# A nanobody against a Flavobacterium lipocalin

The site on this lipocalin family protein, from an unclassified Flavobacterium, posed a problem of mixed chemistry. Its strands and loops placed glutamates, which are costly to bury without a partner, beside aromatic and aliphatic side chains, which favor nonpolar company. All structures and binding outcomes here were computed, not measured.

Target sequence: MKKNYILILLMVTLSLSISSCSNDDDNNSIESTWEATHEGLIVDGVETLTPISNEGGCDKNTITFLNNGTYTETYSEFNDSECATFSESGTWSKEGNSLTTKYTAYDDDEAVIAEILELNKSTLKLKYIHTDPQGKVVEIYVVVLKRK

Starting nanobody: QVQLQESGGGLVQAGGSLRLSCAASGHISRVSAMGWFRQAPGKEREFVGAIYLLLGYPSYADSVKDRFTISRDNAKNTVYLEMNNLKPEDTAVYYCAALRRNSNSVDNDKRYRYWGQGTQVTVSS

Predicted structure:
Amino acid sequence: MKKNYILILLMVTLSLSISSCSNDDDNNSIESTWEATHEGLIVDGVETLTPISNEGGCDKNTITFLNNGTYTETYSEFNDSECATFSESGTWSKEGNSLTTKYTAYDDDEAVIAEILELNKSTLKLKYIHTDPQGKVVEIYVVVLKRK
Amino acid sequence: QVQLQESGGGLVQAGGSLRLSCAASGHISRVSAMGWFRQAPGKEREFVGAIYLLLGYPSYADSVKDRFTISRDNAKNTVYLEMNNLKPEDTAVYYCAALRRNSNSVDNDKRYRYWGQGTQVTVSS
């Protein structure tokens, strides 16, 4: 009779919650508009980030998460002499550091899962794991966003 | 907007080879991978392979893994599909497609936003 195993398993999840120095409450909510500023890859445990440039002076890409469980992603592309802005919408949910999104506009049979690496008053950092058809990890992509 | 144009299809005898090209134009900065799909008459579209543009890392469907090679030329914004040891069952229209960054999986055709018009490959026995 060792209920310490239950505490040890919960301690893995609880220590992640306890060890977060920025254990901010709803003031660090993901519900905001976020502007993408950097992107990059993790290769062999090493992260490399590059600033996202806005060609032609176009607006930076944004993601807005709403309290009603919807989100909107906007992005702009420079075509010849002008910016064209596009948006896509979907649903989102968050469980701990797992962010799940689904696009509403597509017949999408799979959710996209990102890990939240950082979420505070100013910064949202997301990690995406890309796999091949055999389930092998072939790319680990990171995006850094700033709260607008 | 990304525009894709395939070329290099045609008729070839079994055991032969073809190289398909996919030229991309427009703003490809939102594209994480370029993929190849194929569709034979009366069949569903199936994944052939893809290449991730940042690392240049190719992935393949099991059915073509030892016969097909995907490569890229970043200077020309072009992706190639080299098909070797072709079989009659490789007969299909081959499509090039561009994958958006927010996908966890390269073989889900519903995640590809931009598509070419297709190029016919016919393998005679």

Residues are numbered sequentially along each chain, without an antibody numbering scheme. Every replacement was made in the nanobody and compared with the parent sequence, the best design up to that point.

## The CDR2 and CDR3 loops

In trial 1, phenylalanine in place of Leu55 and arginine in place of Ser103 were together predicted to be harmful. Phe55 kept the contact with target Leu41 and added Val43. Arg103, however, lost serine's backbone hydrogen bond to target His130 and only grazed the surface, while binder Asn104 lost contacts as well.

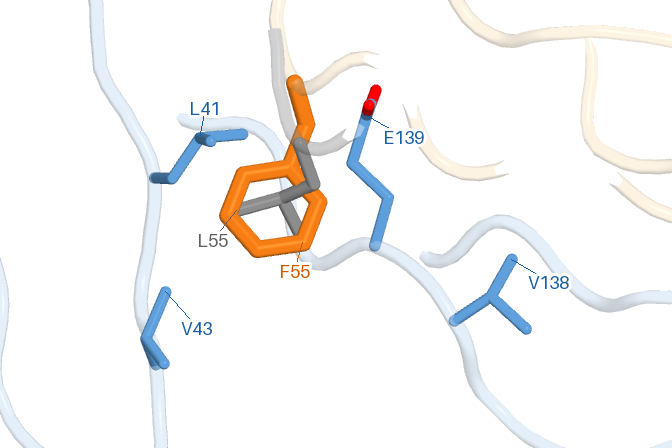
Phenylalanine in place of Leu55 near target Leu41, Val43, Val138 and Glu139, with the old side chain gray, the new one orange and target residues blue. Each close-up shows one of several predicted models, with close polar atoms joined by dashes; only those that persist from model to model count as bonds in the text.

Trial 2, tyrosine in place of Lys110, was predicted to be harmless. Lysine had merely brushed target Asp108 and Asp109, and tyrosine was equally peripheral, so there seemed little to gain or lose. The parent sequence was kept.

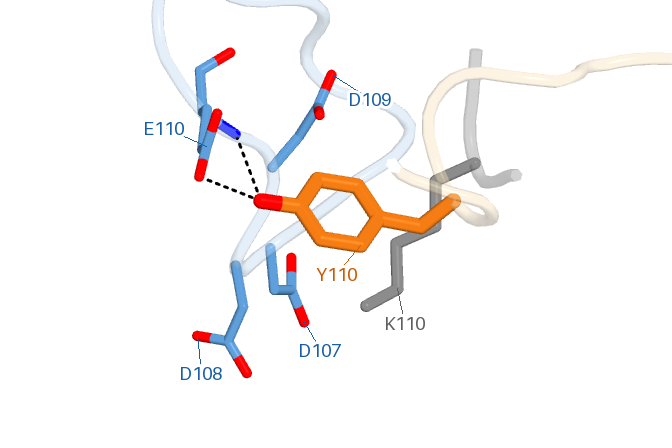
Tyrosine in place of Lys110, with target Asp107, Asp108, Asp109 and Glu110.

Trial 3 paired phenylalanine in place of Leu55 with lysine in place of Asn104, and was predicted to be harmful. Phe55 lay against target Leu41, as leucine had. Asn104 had hydrogen-bonded to the target backbone at Ile113, Ile129 and Thr131, whereas lysine kept only a bond from its own backbone to Thr131. Losing an amide that can both donate and accept hydrogen bonds was a plausible cause.

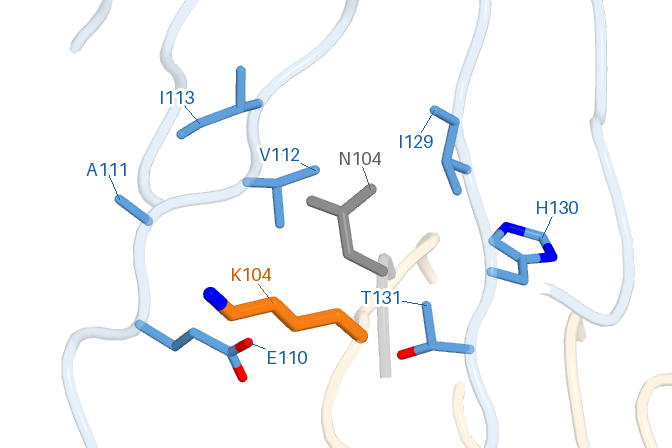
Lysine in place of Asn104, with target Val112, Ile113, Ile129, His130 and Thr131.

Glycine in place of Tyr52 and methionine in place of Asn108, in trial 4, were predicted to be severely harmful. Tyr52 had covered target His130, Val138 and Glu139, and Asn108 had hydrogen-bonded to target Asp109. The variant could not be placed reliably on the target, so its contacts were unknown and neither replacement could be singled out.

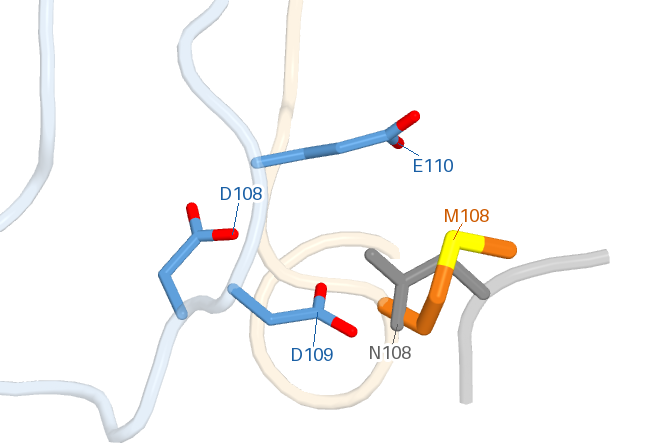
Methionine in place of Asn108, laid onto the earlier pose beside target Asp108, Asp109 and Glu110.

Trial 5 put glutamate in place of Tyr57 and phenylalanine in place of Asp107, a combination predicted to be harmless. Glu57 gave up tyrosine's hydrogen bond to target Lys136 and most of its contact with Val138, while Phe107 extended the packing at target Pro133 to Asp132. Loss and gain may have balanced, and neither replacement was retained.

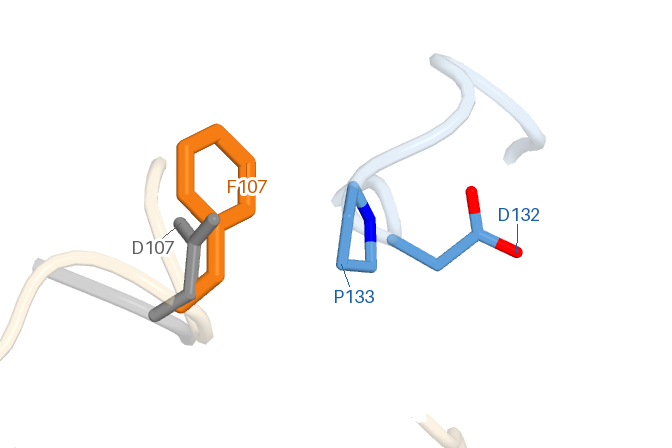
Phenylalanine in place of Asp107, with target Asp132 and Pro133.

## CDR3 residues 101 to 103

Phenylalanine in place of Ser103, alone in trial 6, was predicted to be helpful. The backbone hydrogen bond to target His130 disappeared, but the ring settled against target Tyr103, Tyr106 and Val112. Covering this aromatic and aliphatic patch, which serine had left unused, probably outweighed the lost bond. The variant became the parent sequence.

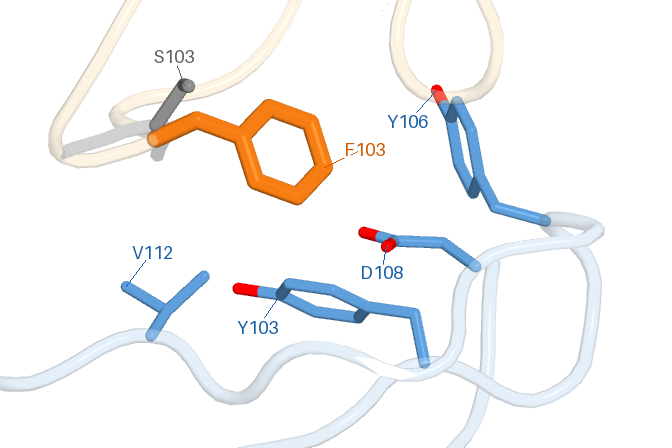
Phenylalanine in place of Ser103, with target Tyr103, Tyr106, Asp108 and Val112.

In trial 7, lysine in place of Arg101 with glutamate in place of Asn102 was predicted to be helpful. In the parent sequence, Arg101 had formed salt bridges with target Glu73 and Glu88. Lys101 instead paired with target Glu39, lay against Tyr141 and hydrogen-bonded through its backbone to His130. Glu102 kept asparagine's contact with target Tyr128 and traded Tyr141 for Val112, but came close to the like-charged Glu73. The pair may have seated the loop better despite that repulsion, and both were carried forward.

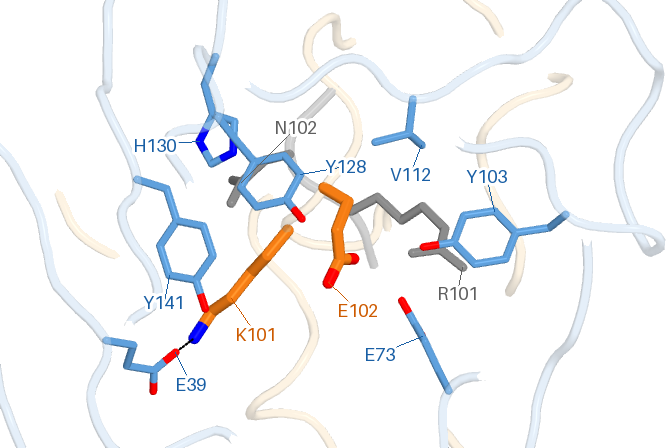
Lysine in place of Arg101 and glutamate in place of Asn102, with the old binder laid onto the new pose near target Glu39, Glu73, Tyr128, His130 and Tyr141.

## The surface around target His130

For trial 8, histidine in place of Ser32 in CDR1, the prediction was harmful. Serine had scarcely reached target His130, whereas histidine pressed against His130 and Tyr141 and hydrogen-bonded to Glu139. These additions did not explain the result, though binder Tyr52 and Ser59 lost contacts, suggesting that the larger side chain disturbed the fit of CDR2.

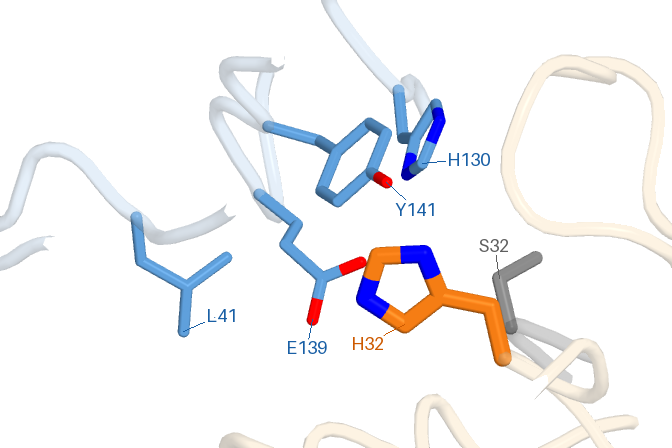
Histidine in place of Ser32, with target Leu41, His130, Glu139 and Tyr141.

Trial 9 combined phenylalanine in place of Tyr52 with glycine in place of Ser105, and was predicted to be helpful. Phe52 preserved the packing against target His130, Thr131, Val138 and Glu139, losing only a hydrogen bond to the Thr131 backbone. Ser105 had made little contact, and glycine made none consistently but may have let CDR3 relax, since binder Glu102 no longer crowded target Glu73. Both replacements entered the parent sequence, their separate contributions unresolved.

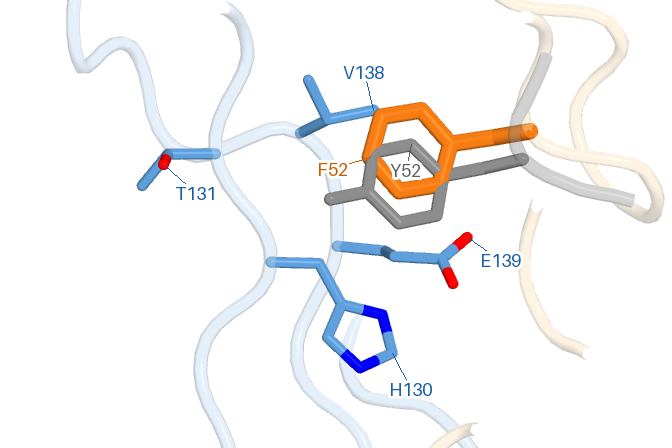
Phenylalanine in place of Tyr52, with target His130, Thr131, Val138 and Glu139.

Tyrosine in place of Arg30 and leucine in place of Asn104 were predicted to be very harmful in trial 10. Tyr30 touched target Tyr75 and Glu77 and bonded to the Ser76 backbone, but forfeited arginine's salt bridge with Glu73. Leu104 still touched target His130, without asparagine's hydrogen bonds to Ile129 and Thr131. Either polar loss could have mattered.

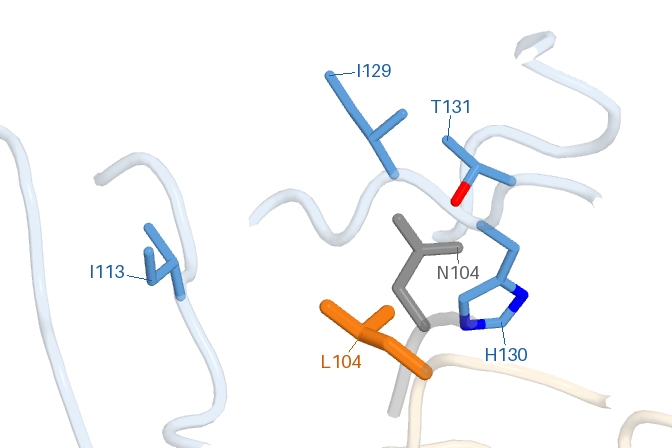
Leucine in place of Asn104, with target Ile113, Ile129, His130 and Thr131.

Trial 11, valine in place of Leu55, was predicted to be harmless. Leucine had rested on target Val43 and Val138, and the shorter valine largely withdrew. Binder Tyr57 gained packing against target Asp132 and Lys136, perhaps in compensation. Leucine stayed in the parent sequence.

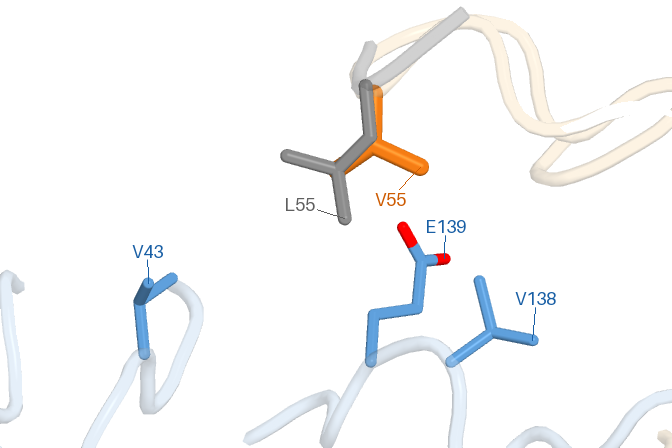
Valine in place of Leu55, with target Val43, Val138 and Glu139.

## The patch at target Tyr103, Tyr106 and Val112

Asparagine in place of Phe103 was predicted to be harmful in trial 12. The small amide only skimmed target Glu110, Val112 and His130, abandoning the two tyrosines that the ring had covered. Binder Glu102 also drifted back toward target Glu73.

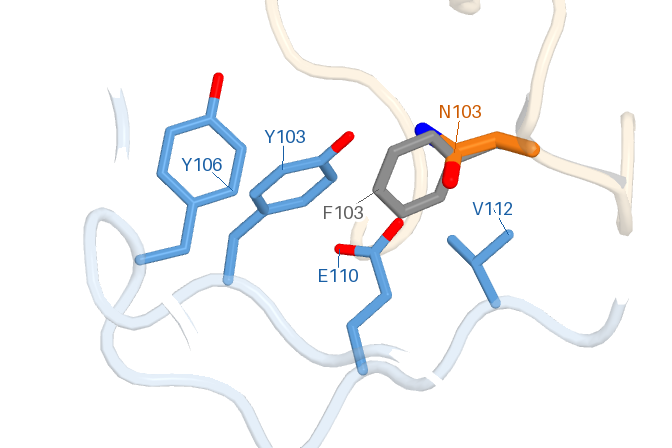
Asparagine in place of Phe103, with target Tyr103, Tyr106, Glu110 and Val112.

Trial 13 tested valine in place of Phe103, which was predicted to be harmful. Although nonpolar, valine made only glancing contact with target Val112 and His130. Hydrophobicity alone therefore seemed insufficient, and the patch probably called for the reach and flat face of a ring.

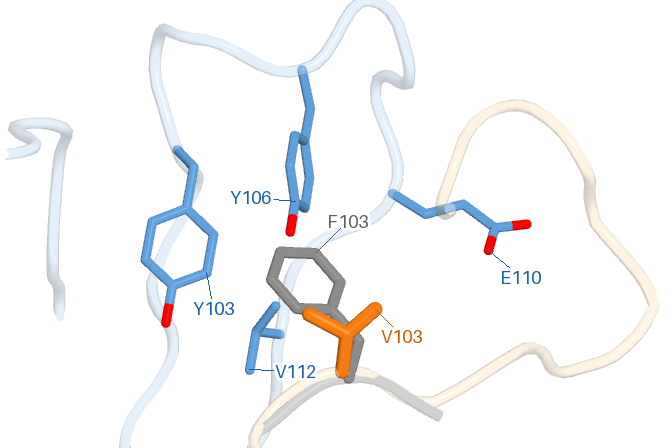
Valine in place of Phe103, with target Tyr103, Tyr106, Glu110 and Val112.

## The strands bearing target Glu73, Glu88 and Glu139

In trial 14, arginine in place of Phe52 together with tryptophan in place of Arg100 was predicted to be harmful. Arg52 gained a salt bridge with target Glu139 and a hydrogen bond to His130, but no longer covered Thr131 or Val138. Trp100 lay against target Glu88 and Tyr103, without arginine's salt bridges to Glu73 and Glu88. The new ion pair apparently could not repay these losses.

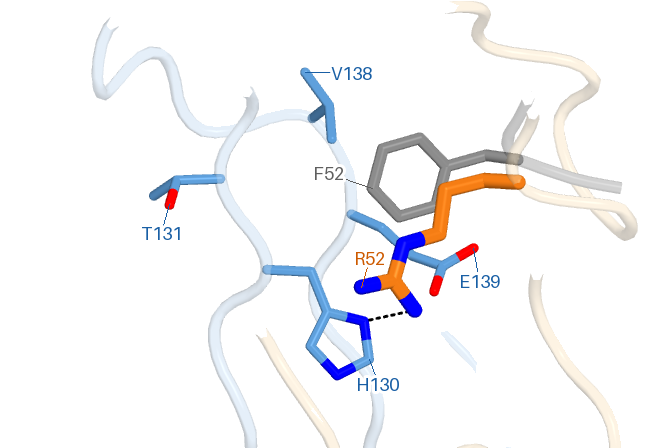
Arginine in place of Phe52, with target His130, Thr131, Val138 and Glu139.

Trial 15, with glutamine in place of Arg100 and isoleucine in place of Asn108, was predicted to be strongly harmful. Neutral Gln100 lost both salt bridges and only brushed target Tyr75. Asn108 had hydrogen-bonded to target Glu110, whereas Ile108 lay on His130, Val138 and Glu139. The nanobody had adopted a different pose, so these were not simple local exchanges.

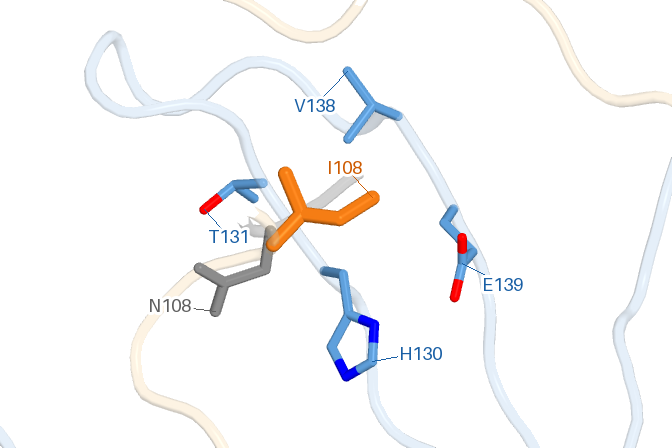
Isoleucine in place of Asn108, with the old binder laid onto the new pose near target His130, Thr131, Val138 and Glu139.

Arginine in place of Ser32 and tyrosine in place of Phe52, in trial 16, were predicted to be very harmful. Arg32 lay against target His130 and Tyr141 and formed a salt bridge with Glu139. Tyr52 kept most of the ring packing and regained its bond to the target Thr131 backbone. These contacts did not explain the decline, but because tyrosine had served in earlier parent sequences, bulk at position 32 was the likelier cause.

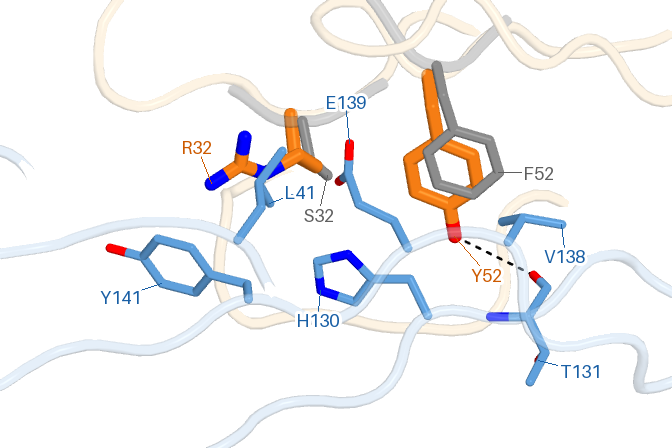
Tyrosine in place of Phe52 and arginine in place of Ser32, with target His130, Thr131, Val138, Glu139 and Tyr141.

Trial 17 introduced histidine in place of Phe52 and methionine in place of Asn104, and was predicted to be harmful. The smaller ring retained target Val138 and Glu139 but lost His130 and Thr131. Met104 bonded to target Thr131 through its backbone, yet could not reproduce asparagine's side-chain hydrogen bonds. Both losses may have contributed.

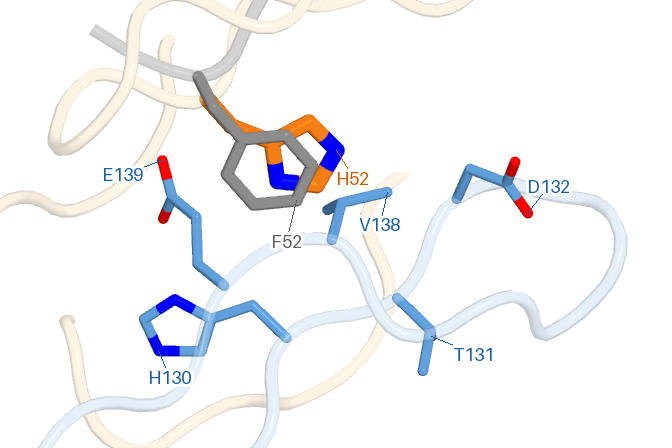
Histidine in place of Phe52, with target His130, Thr131, Asp132, Val138 and Glu139.

## The whole interface

The best design was that of trial 9, carrying Phe52, Lys101, Glu102, Phe103 and Gly105. Its interface was modelled with confidence, and it was predicted to bind far better than the starting nanobody.

Final nanobody: QVQLQESGGGLVQAGGSLRLSCAASGHISRVSAMGWFRQAPGKEREFVGAIFLLLGYPSYADSVKDRFTISRDNAKNTVYLEMNNLKPEDTAVYYCAALRKEFNGVDNDKRYRYWGQGTQVTVSS

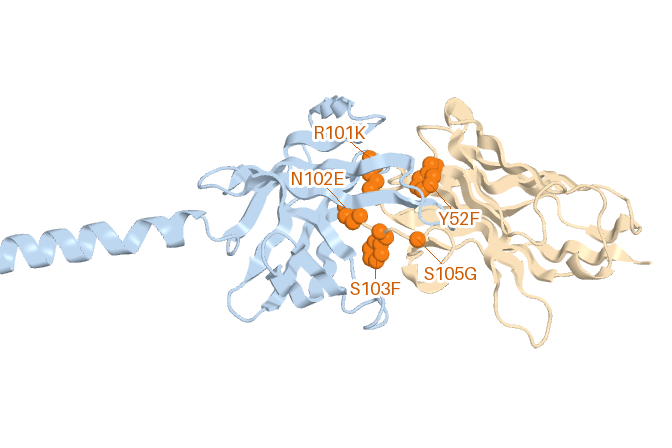
The final complex, with the target pale blue, the binder pale orange and side chains that differ from the start as orange spheres.

The predictions favored large aromatic rings at two binder positions. The clearest case was Phe103, against target Tyr103, Tyr106 and Val112, where serine, asparagine and valine all fared worse. The other, supported only by paired replacements, was Phe52 over target His130, Thr131, Val138 and Glu139.

Around these rings, the favored design met the target's glutamates with positive charge: binder Arg30 at Glu73, Arg100 at Glu73 and Glu88, Lys101 at Glu39, Arg111 at Glu110 and Arg113 at Glu88. Binder Asn104 supplied an amide for target Ile129 and Thr131, and Asn108 another for Glu110. Every variant lacking either asparagine, Arg30 or Arg100 was predicted to be worse, although each also carried a second replacement.

Binder position 110 tolerated tyrosine and position 55 tolerated valine, but phenylalanine at 55 appeared only in pairs predicted to be harmful. Finally, the predictions favored keeping position 32 small, since both bulky side chains tried there added contacts yet came with weaker predicted binding.